The target is a helix-hairpin-helix domain-containing protein from the FCB group.

Target sequence: MEVLMKRWNFVGCAVMALLWVSCATLSQLEAKRIDINTASRSQLETLPGIGPAVAQRIIEGRPYHNVKGLLNIKGIDMQRLKAIEPYITVVE

Starting nanobody, numbered sequentially along the chain: QVQLQESGGGLVQAGGSLRLSCAASGNTANIKSVGWYRQAPGKEREFVAGIGTRFTYYADSVKGRFTISRDNAKNTVYLQMNSLKPEDTAVYYCAAIDLVRRKKYWGQGTQVTVSS

Backbone model:
């Protein structure tokens, strides 16, 4: 039992490390939310419906304590905020 | 570096009012935004109200009842809480954002208790 756990751990660690590097990279890209206080304009432009002008206005309105602060930005209404909300964060 | 101190909490009956204060001291030159948060027992901390350089904004649950304001001469941010409900019972915290250092500072909190 211990020998099988050790062998599984060694094989699992190598496979998990390779998969983890690839999986962690993909997961971090897909799960990594854009911090509206620090993201570059080009990162903000990846958000649905956020073009260069709106992205610049987001930057000019920094800092934010909550994503609801974005409702003060011309070009972001409640529907737009709900659409981008899964992809953004305010890091605490 | 930056120290925040909340005050003005206490016990109040439903429908009443309280004004919380958040006094900032230390190296406050880079503090452009202050927010109020609250944490009820057994719940996660939630955003209440924020004030930046150009605008204020509120959680839906408090909009129309709470008003955030600032006195720059005193380095103090206020939260005026009107029409208080038992659901507003929580520890209230202020926080400040320093964009240059990319750091958030927290106060120690002040208890607000709204009795029915």
């Amino acid at each position: 039992m211990e020998v099988l756990m050790k062998r599984w751990n060694f094989v699992g660690c190598a496979v998990m490390a390779l998969l983890w590097v690839s999986c962690a990279t993909l997961s971090q890209l897909e799960a990594k939310r854009i911090d509206i206080n620090t993201a570059s304009r080009s990162q903000l432009e990846t958000l649905p419906g956020i073009g260069p002008a709106v992205a610049q206005r987001i930057i000019e309105g920094r800092p934010y304590h909550n994503v609801k602060g974005l409702l003060n930005i011309k070009g972001i209404d409640m529907q737009r905020l709900k659409a981008i909300e899964p992809y953004i964060t305010v890091v605490e | 570096q930056v120290q925040l101190q909340e005050s003005g909490g206490g016990l109040v009956q439903a429908g009443g009012s309280l004004r919380l204060s958040c006094a900032a001291s230390g190296n406050t030159a880079n503090i452009k935004s202050v927010g109020w948060y609250r944490q009820a027992p057994g719940k996660e901390r939630e955003f209440v109200a924020g004030i930046g350089t150009r605008f204020t904004y509120y959680a839906d649950s408090v909009k129309g009842r709470f008003t955030i304001s600032r006195d720059n001469a005193k380095n103090t941010v206020y939260l005026q809480m009107n029409s208080l409900k038992p659901e507003d019972t929580a520890v209230y915290y202020c926080a400040a954002i320093d964009l240059v250092r990319r750091k958030k500072y927290w106060g120690q909190g002040t208890q607000v208790t709204v009795s029915s």

The structures here are computed, and every statement about binding is a prediction drawn from a modelled interface rather than a measurement.

The first variant puts valine in place of Thr53 in the binder's CDR2 and lysine in place of Arg102 in CDR3. Thr53 has no stable contact with the target, and Arg102 only grazes the target's Thr38. Predicted affinity is higher, and this variant becomes the incumbent, the design on which further mutations are made. Neither new residue settles against the target, and the binder's Phe55 loses its packing on target Gly69, so the contacts do not explain the gain.

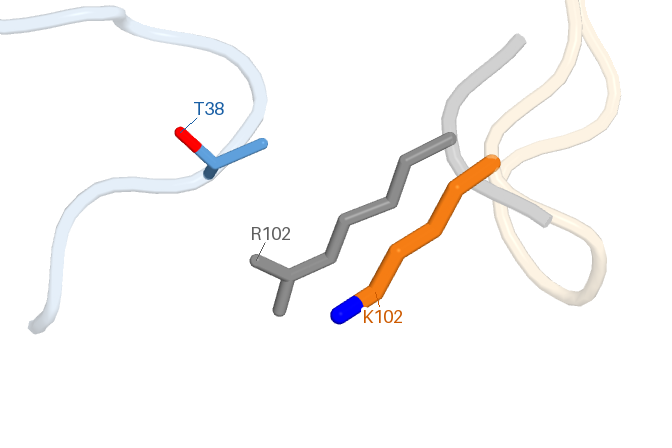
Lysine in place of Arg102 near target Thr38, with the old side chain gray, the new one orange and the target blue. In every panel, a dashed line is a polar contact in that particular model; the text counts only contacts that most of the models share.

Next come asparagine in place of Ser33 in CDR1 and tryptophan in place of Tyr57 in CDR2. Ser33 rests on the target's Pro63 and hydrogen-bonds to its His65. Tyr57 bonds to the backbone of that histidine and lies against target Asn66, Lys68 and Gly69. The variant is predicted to bind far more weakly, and it has no reliable placement on the target. Both replacements are bulkier and may crowd the site, but their effects cannot be separated here.

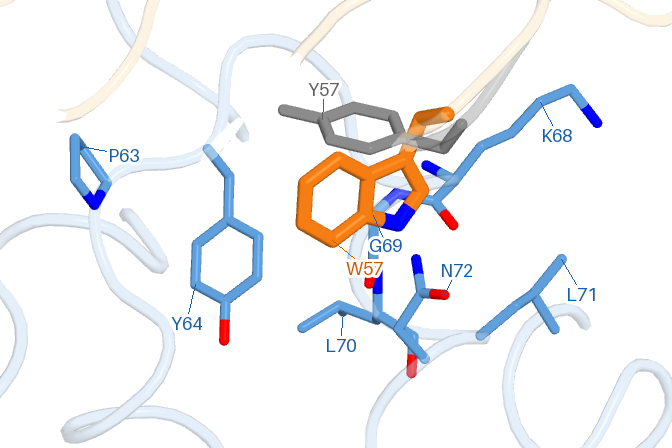
Tryptophan in place of Tyr57, overlaid on the earlier pose near target Tyr64, Lys68, Gly69 and Asn72.

Valine in place of Arg54 changes a CDR2 residue that has no lasting contact with the target. Predicted affinity is much lower. The valine finds no partner either, and the binder's Tyr57 comes away from target Lys68. The effect is presumably indirect, perhaps through the lost positive charge or the way a β-branched residue restricts the loop.

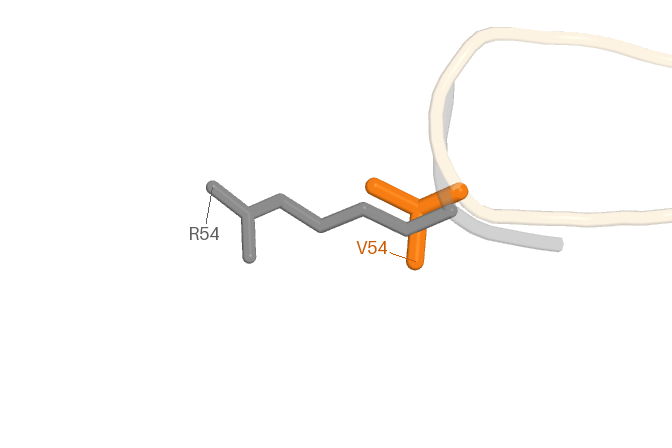
Valine in place of Arg54, with no target residue near enough to draw.

The following variant has methionine in place of Ala59 in CDR2 and serine in place of Ala96 in CDR3. The alanines just brush the target's Lys68 and His65, respectively. It is predicted to bind more tightly, and both mutations pass into the incumbent. Met59 now packs against Lys68, whose aliphatic stem is a reasonable partner for a flexible nonpolar side chain, while Ser96 still only brushes His65. This comparison alone cannot say which mutation helps.

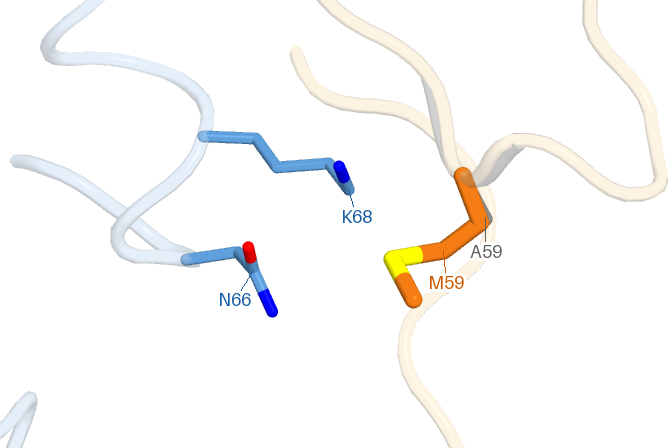
Methionine in place of Ala59, beside target Asn66 and Lys68.

Valine in place of Arg54 is now tried on this incumbent, where the arginine still has no regular partner on the target. The variant is predicted to bind more weakly. Val54 makes no stable contact, so the interface offers no explanation, although arginine is now preferred to valine in two backgrounds.

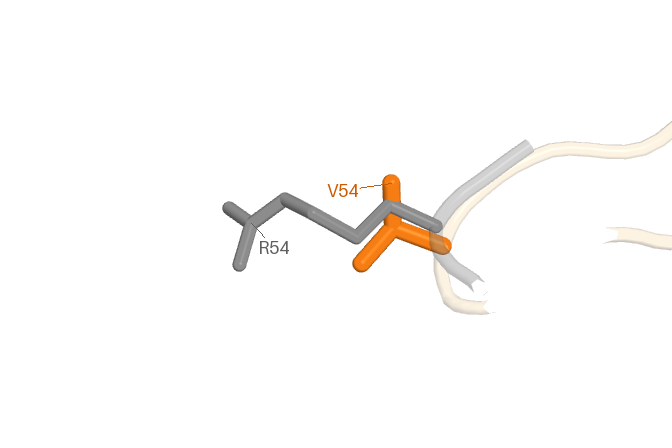
Valine in place of Arg54 in CDR2, with no target residue in drawing range.

Another CDR2 variant carries tyrosine in place of Phe55 and asparagine in place of Tyr58. Phe55 lies against the target's Gly61, Tyr64 and Asn72, whereas Tyr58 hardly reaches its Lys68. Predicted affinity is far lower. Tyr55 gives up Gly61 and donates or accepts a hydrogen bond at the backbone of target Pro63, and Asn58 has no steady partner. Meanwhile the binder's Ser33 loses the bond it makes to that same backbone in the incumbent, and its Tyr37 and Tyr57 lose theirs to the backbone of target His65. The new bond probably cannot pay for this disturbed network, whichever mutation causes it.

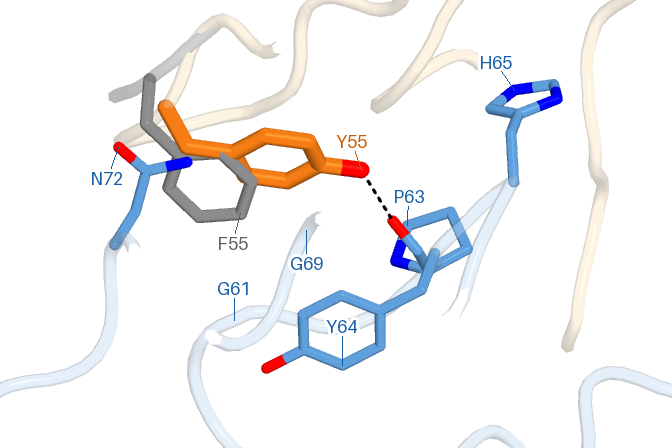
Tyrosine in place of Phe55, among target Gly61, Pro63, Tyr64 and Asn72.

Glutamate in place of Lys32 in CDR1 is paired with serine in place of Ile97 in CDR3. Lys32 skims the target's Pro63, and Ile97 packs against both that proline and target His65. The pair is predicted to bind much more weakly, with no dependable pose. A small polar serine would give up the isoleucine's nonpolar packing, though the charge reversal at position 32 could also contribute.

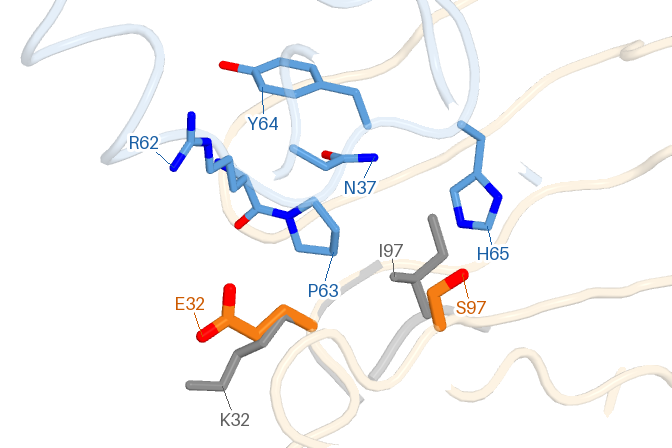
Serine in place of Ile97 and glutamate in place of Lys32, overlaid on the earlier pose near target Arg62, Pro63 and His65.

Tryptophan in place of Tyr57 is then made alone, replacing the side chain that bonds to the backbone of target His65 and covers Asn66, Lys68 and Gly69. Predicted affinity is much lower, and the binder has no convincing position on the target. This mutation is therefore damaging without any change at Ser33. The indole lacks the tyrosine hydroxyl and may also be too broad for the space.

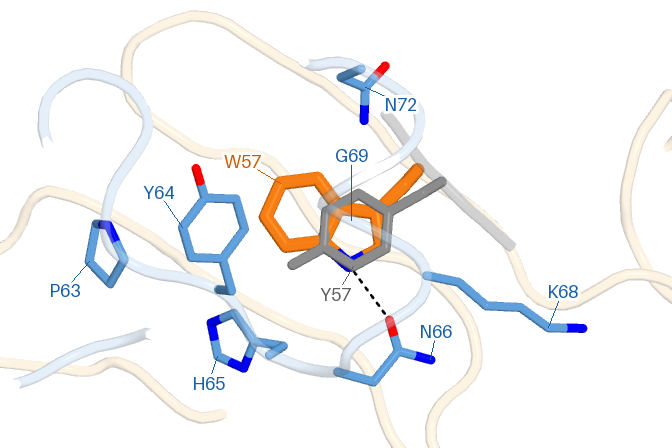
Tryptophan in place of Tyr57, with target His65, Asn66, Lys68 and Gly69.

Alanine in place of Met59 restores the binder's original residue where methionine leans on target Lys68. Predicted affinity is essentially unchanged, and the incumbent keeps Met59. The alanine only grazes the lysine, so the methionine's packing seems to be worth little. That points to Ser96 as the likelier source of the earlier gain, although its marginal contact with target His65 does not show why.

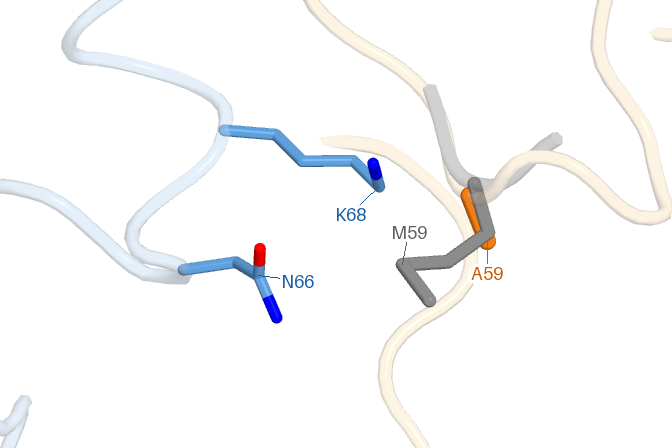
Alanine in place of Met59, next to target Asn66 and Lys68.

With histidine in place of Ile97, the CDR3 side chain that meets target Pro63 and His65 is changed by itself. The variant is predicted to bind far more weakly. No trustworthy pose emerges, but a flat, polar imidazole is plausibly a poor substitute for a branched hydrocarbon fitted against those two rings.

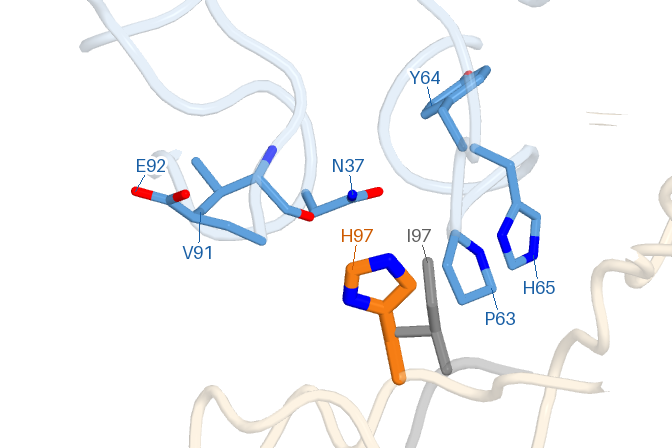
Histidine in place of Ile97, near target Asn37, Pro63, His65 and Glu92.

The next variant combines glutamate in place of Ser33 with tyrosine in place of Phe55. In the incumbent, Ser33 hydrogen-bonds to the target's Pro63 backbone and to His65, and Phe55 covers target Gly61, Tyr64 and Asn72. Predicted affinity comes out much lower. Glu33 keeps the proline packing and a bond to the histidine, but the bonds involving backbone go. Tyr55 bonds to the Gly61 backbone and packs only on Asn72. The binder's Tyr37 also loses its bond to the His65 backbone, and its Tyr57 leaves target Asn66, suggesting that the pair unseats the centre of the interface.

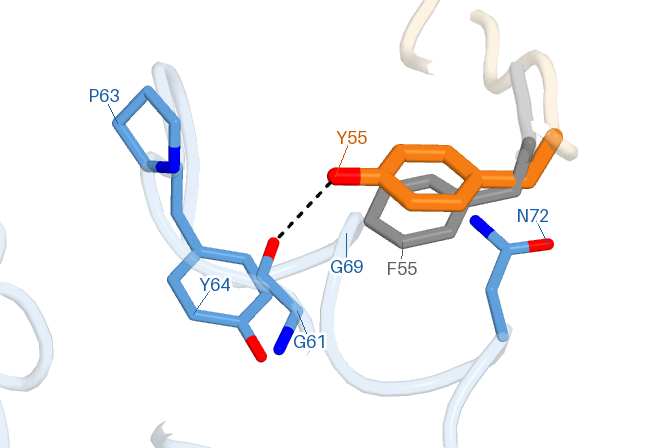
Tyrosine in place of Phe55, shown with target Gly61, Tyr64 and Asn72.

Leucine in place of Ala95 enlarges a residue at the base of CDR3 that just reaches target His65. This variant is predicted to bind much more weakly. Leu95 does pack on the histidine, but the binder's Tyr37 stops doing so, its Ser33 loses the bond to target Pro63, and its Met59 parts from target Lys68. The leucine seems to win its contact by displacing better ones.

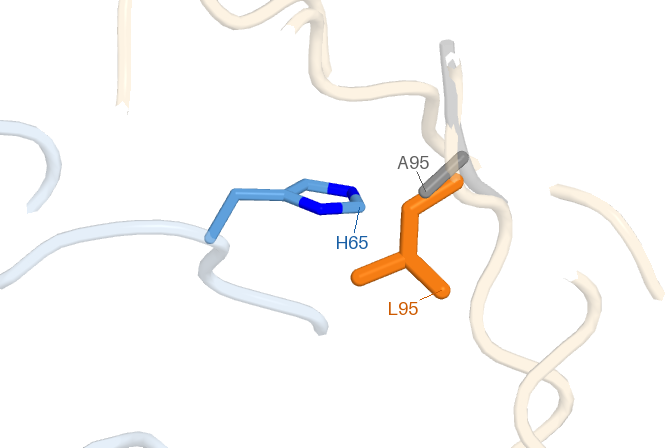
Leucine in place of Ala95, beside target His65.

Aspartate in place of Ser33 comes together with leucine in place of Phe55. The serine holds target Pro63 and His65, and the phenylalanine spans target Gly61, Tyr64 and Asn72. Predicted affinity is lower. Asp33 packs on the proline and histidine and still bonds to the latter, but lacks the serine's backbone-mediated bonds, while Leu55 retains only Asn72. A carboxylate cannot donate a hydrogen bond to a carbonyl as a hydroxyl can, which may be part of the cost.

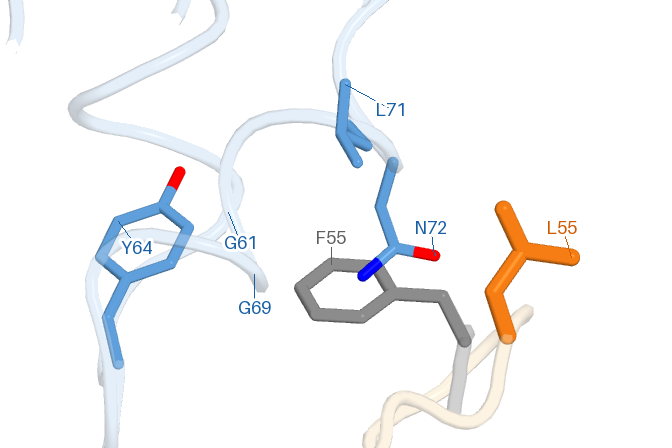
Leucine in place of Phe55, near target Gly61, Tyr64 and Asn72.

The same two binder positions, with the same starting contacts, then receive glycine in place of Ser33 and alanine in place of Phe55. Binding is predicted to be far weaker. Gly33 scarcely meets target Pro63 and His65, Ala55 packs only on target Asn72, and the binder's Tyr57 slips off target Lys68. Losing the serine's hydrogen bonds is a plausible cause, though the alanine's share is unknown.

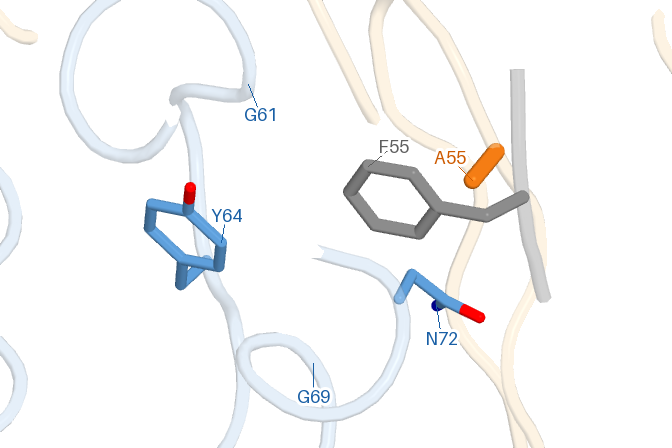
Alanine in place of Phe55, with target Gly61, Tyr64, Gly69 and Asn72.

Threonine in place of Val34 exchanges a methyl for a hydroxyl in a CDR1 residue that lightly touches target His65. The variant is predicted to bind more weakly. The backbone of Thr34 bonds to the histidine and the binder's Lys32 gains packing on target Pro63, so the contacts do not account for the loss. This side chain usually points into a nanobody's core, where a polar group may be unwelcome.

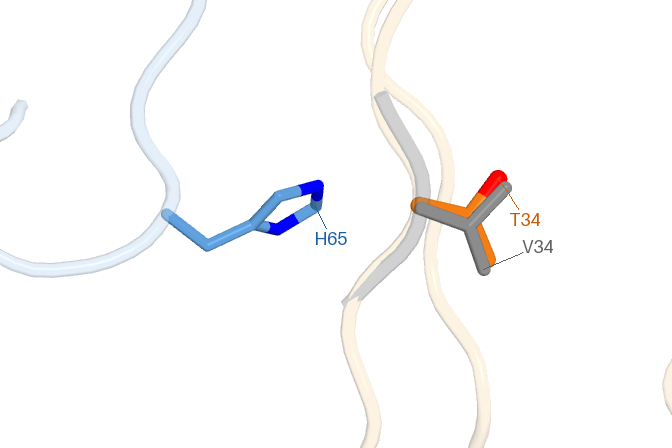
Threonine in place of Val34, near target His65.

Valine in place of Ile97 takes one carbon from the CDR3 side chain that lies against target Pro63 and His65. Predicted affinity is much lower. Val97 still packs on the proline but no longer on the histidine. Taken with the serine and histidine variants, this suggests that the position needs both the nonpolar character and the reach of isoleucine.

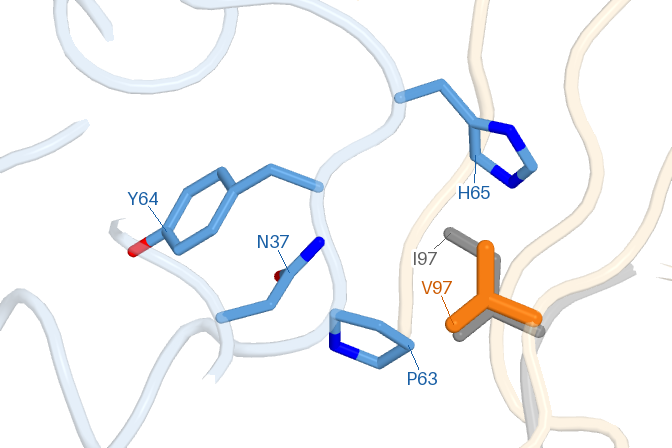
Valine in place of Ile97, with target Asn37, Pro63, Tyr64 and His65.

Leucine in place of Phe55 is next combined with proline in place of Ser96. Phe55 rests on target Gly61, Tyr64 and Asn72, and Ser96 has only a glancing contact with target His65. The variant is predicted to bind far more weakly and cannot be placed with confidence. Leu55 allowed a defined pose earlier, so suspicion falls on the proline, which removes a backbone NH and could distort the strand leading to the binder's Ile97. It is not tested alone, however.

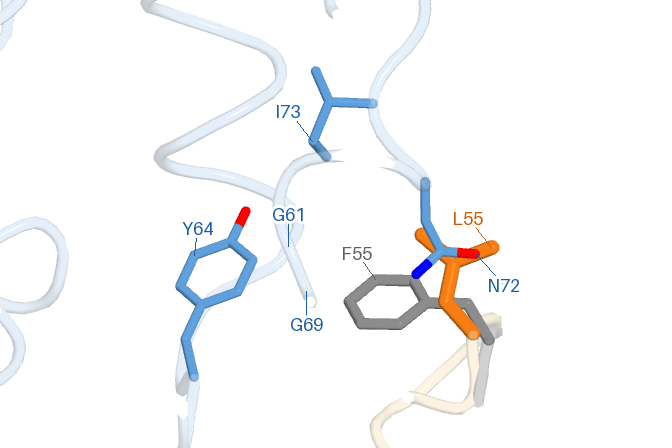
Leucine in place of Phe55, overlaid on the earlier pose near target Gly61, Tyr64, Asn72 and Ile73.

Another variant has phenylalanine in place of Tyr57 and tyrosine in place of Leu99. Tyr57 bonds to the target's His65 backbone and packs along Asn66, Lys68 and Gly69, while Leu99 in CDR3 sits against target Asn37, Arg62 and Pro63. Predicted affinity is far lower, with no well-defined complex. Phenylalanine lacks the hydroxyl for that hydrogen bond, and a tyrosine may not fit the leucine's niche; either could be responsible.

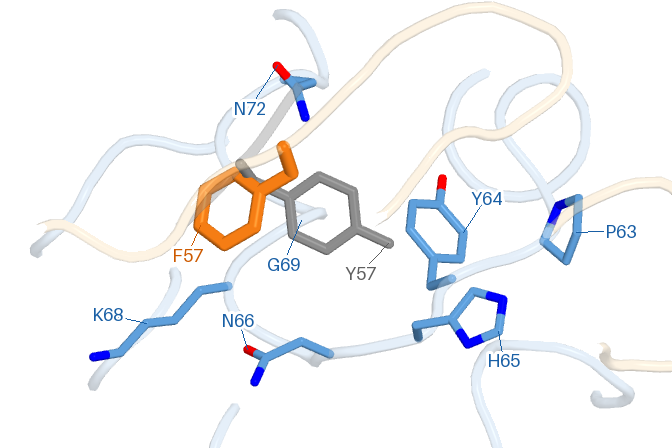
Phenylalanine in place of Tyr57, beside target His65, Asn66, Lys68 and Gly69.

Glycine in place of Phe55 removes the CDR2 side chain that covers target Gly61, Tyr64 and Asn72. The variant is predicted to bind more tightly and becomes the incumbent. Gly55 itself only grazes Asn72, but its neighbours engage: Val53 packs on target Gly61, and Arg54 forms a salt bridge with target Glu60 and lies against target Ile73. Losing the ring and gaining glycine's backbone freedom probably lets the loop settle differently on the target. Tyrosine, leucine and alanine show no such recruitment, though each was tried only alongside another mutation.

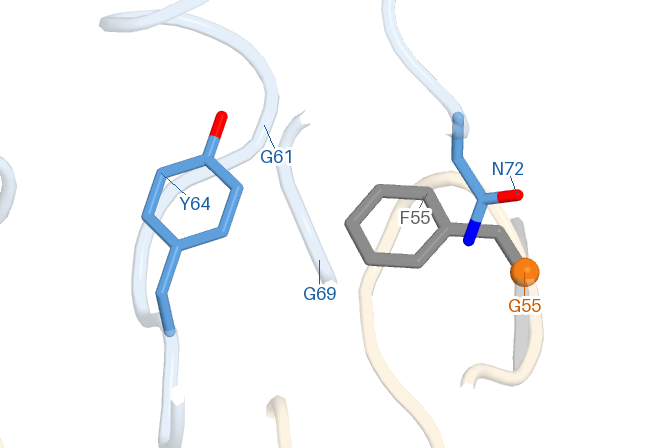
Glycine in place of Phe55, with target Gly61, Tyr64, Gly69 and Asn72.

This incumbent is the best design of the run, carrying Val53, Gly55, Met59, Ser96 and Lys102. Its predicted affinity is much higher than that of the starting nanobody, and its interface is modelled with confidence.

Final sequence: QVQLQESGGGLVQAGGSLRLSCAASGNTANIKSVGWYRQAPGKEREFVAGIGVRGTYYMDSVKGRFTISRDNAKNTVYLQMNSLKPEDTAVYYCASIDLVRKKKYWGQGTQVTVSS

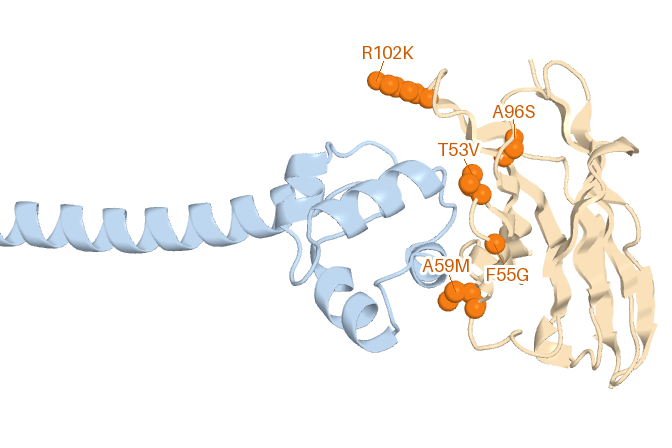
The whole final complex, with the target pale blue, the binder pale orange and the side chains that differ from the start as orange spheres.

The predictions favor a binder that fits closely around the target's His65 and Pro63. The histidine takes hydrogen bonds from the binder's Ser33, Gly35 backbone and framework Tyr37, its backbone is held by Tyr37 and Tyr57, and the binder's Phe47 and Ile97 pack against it. The preferred side chains are a small hydroxyl-bearing one at 33, tyrosine at 57, a small one at 95 and isoleucine at 97. On the flanks, Leu99 covers target Asn37, Arg62 and Pro63, and the binder's Asp60 pairs with target Lys68, where methionine or alanine at binder position 59 serves about equally. In CDR2 the models favor glycine at 55, with valine at 53 reaching target Gly61 and arginine at 54 reaching target Glu60.

The predictions disfavor extra bulk at binder positions 57 and 95, a shorter or polar residue at 97, threonine at 34 and valine at 54. Every variant that replaces Ser33 also has lower predicted affinity, though always with a second mutation. A new contact tends not to pay when it disturbs the network around target His65, and the clearest room for a predicted gain lies at the edge of the site, in letting CDR2 settle against the target's helices.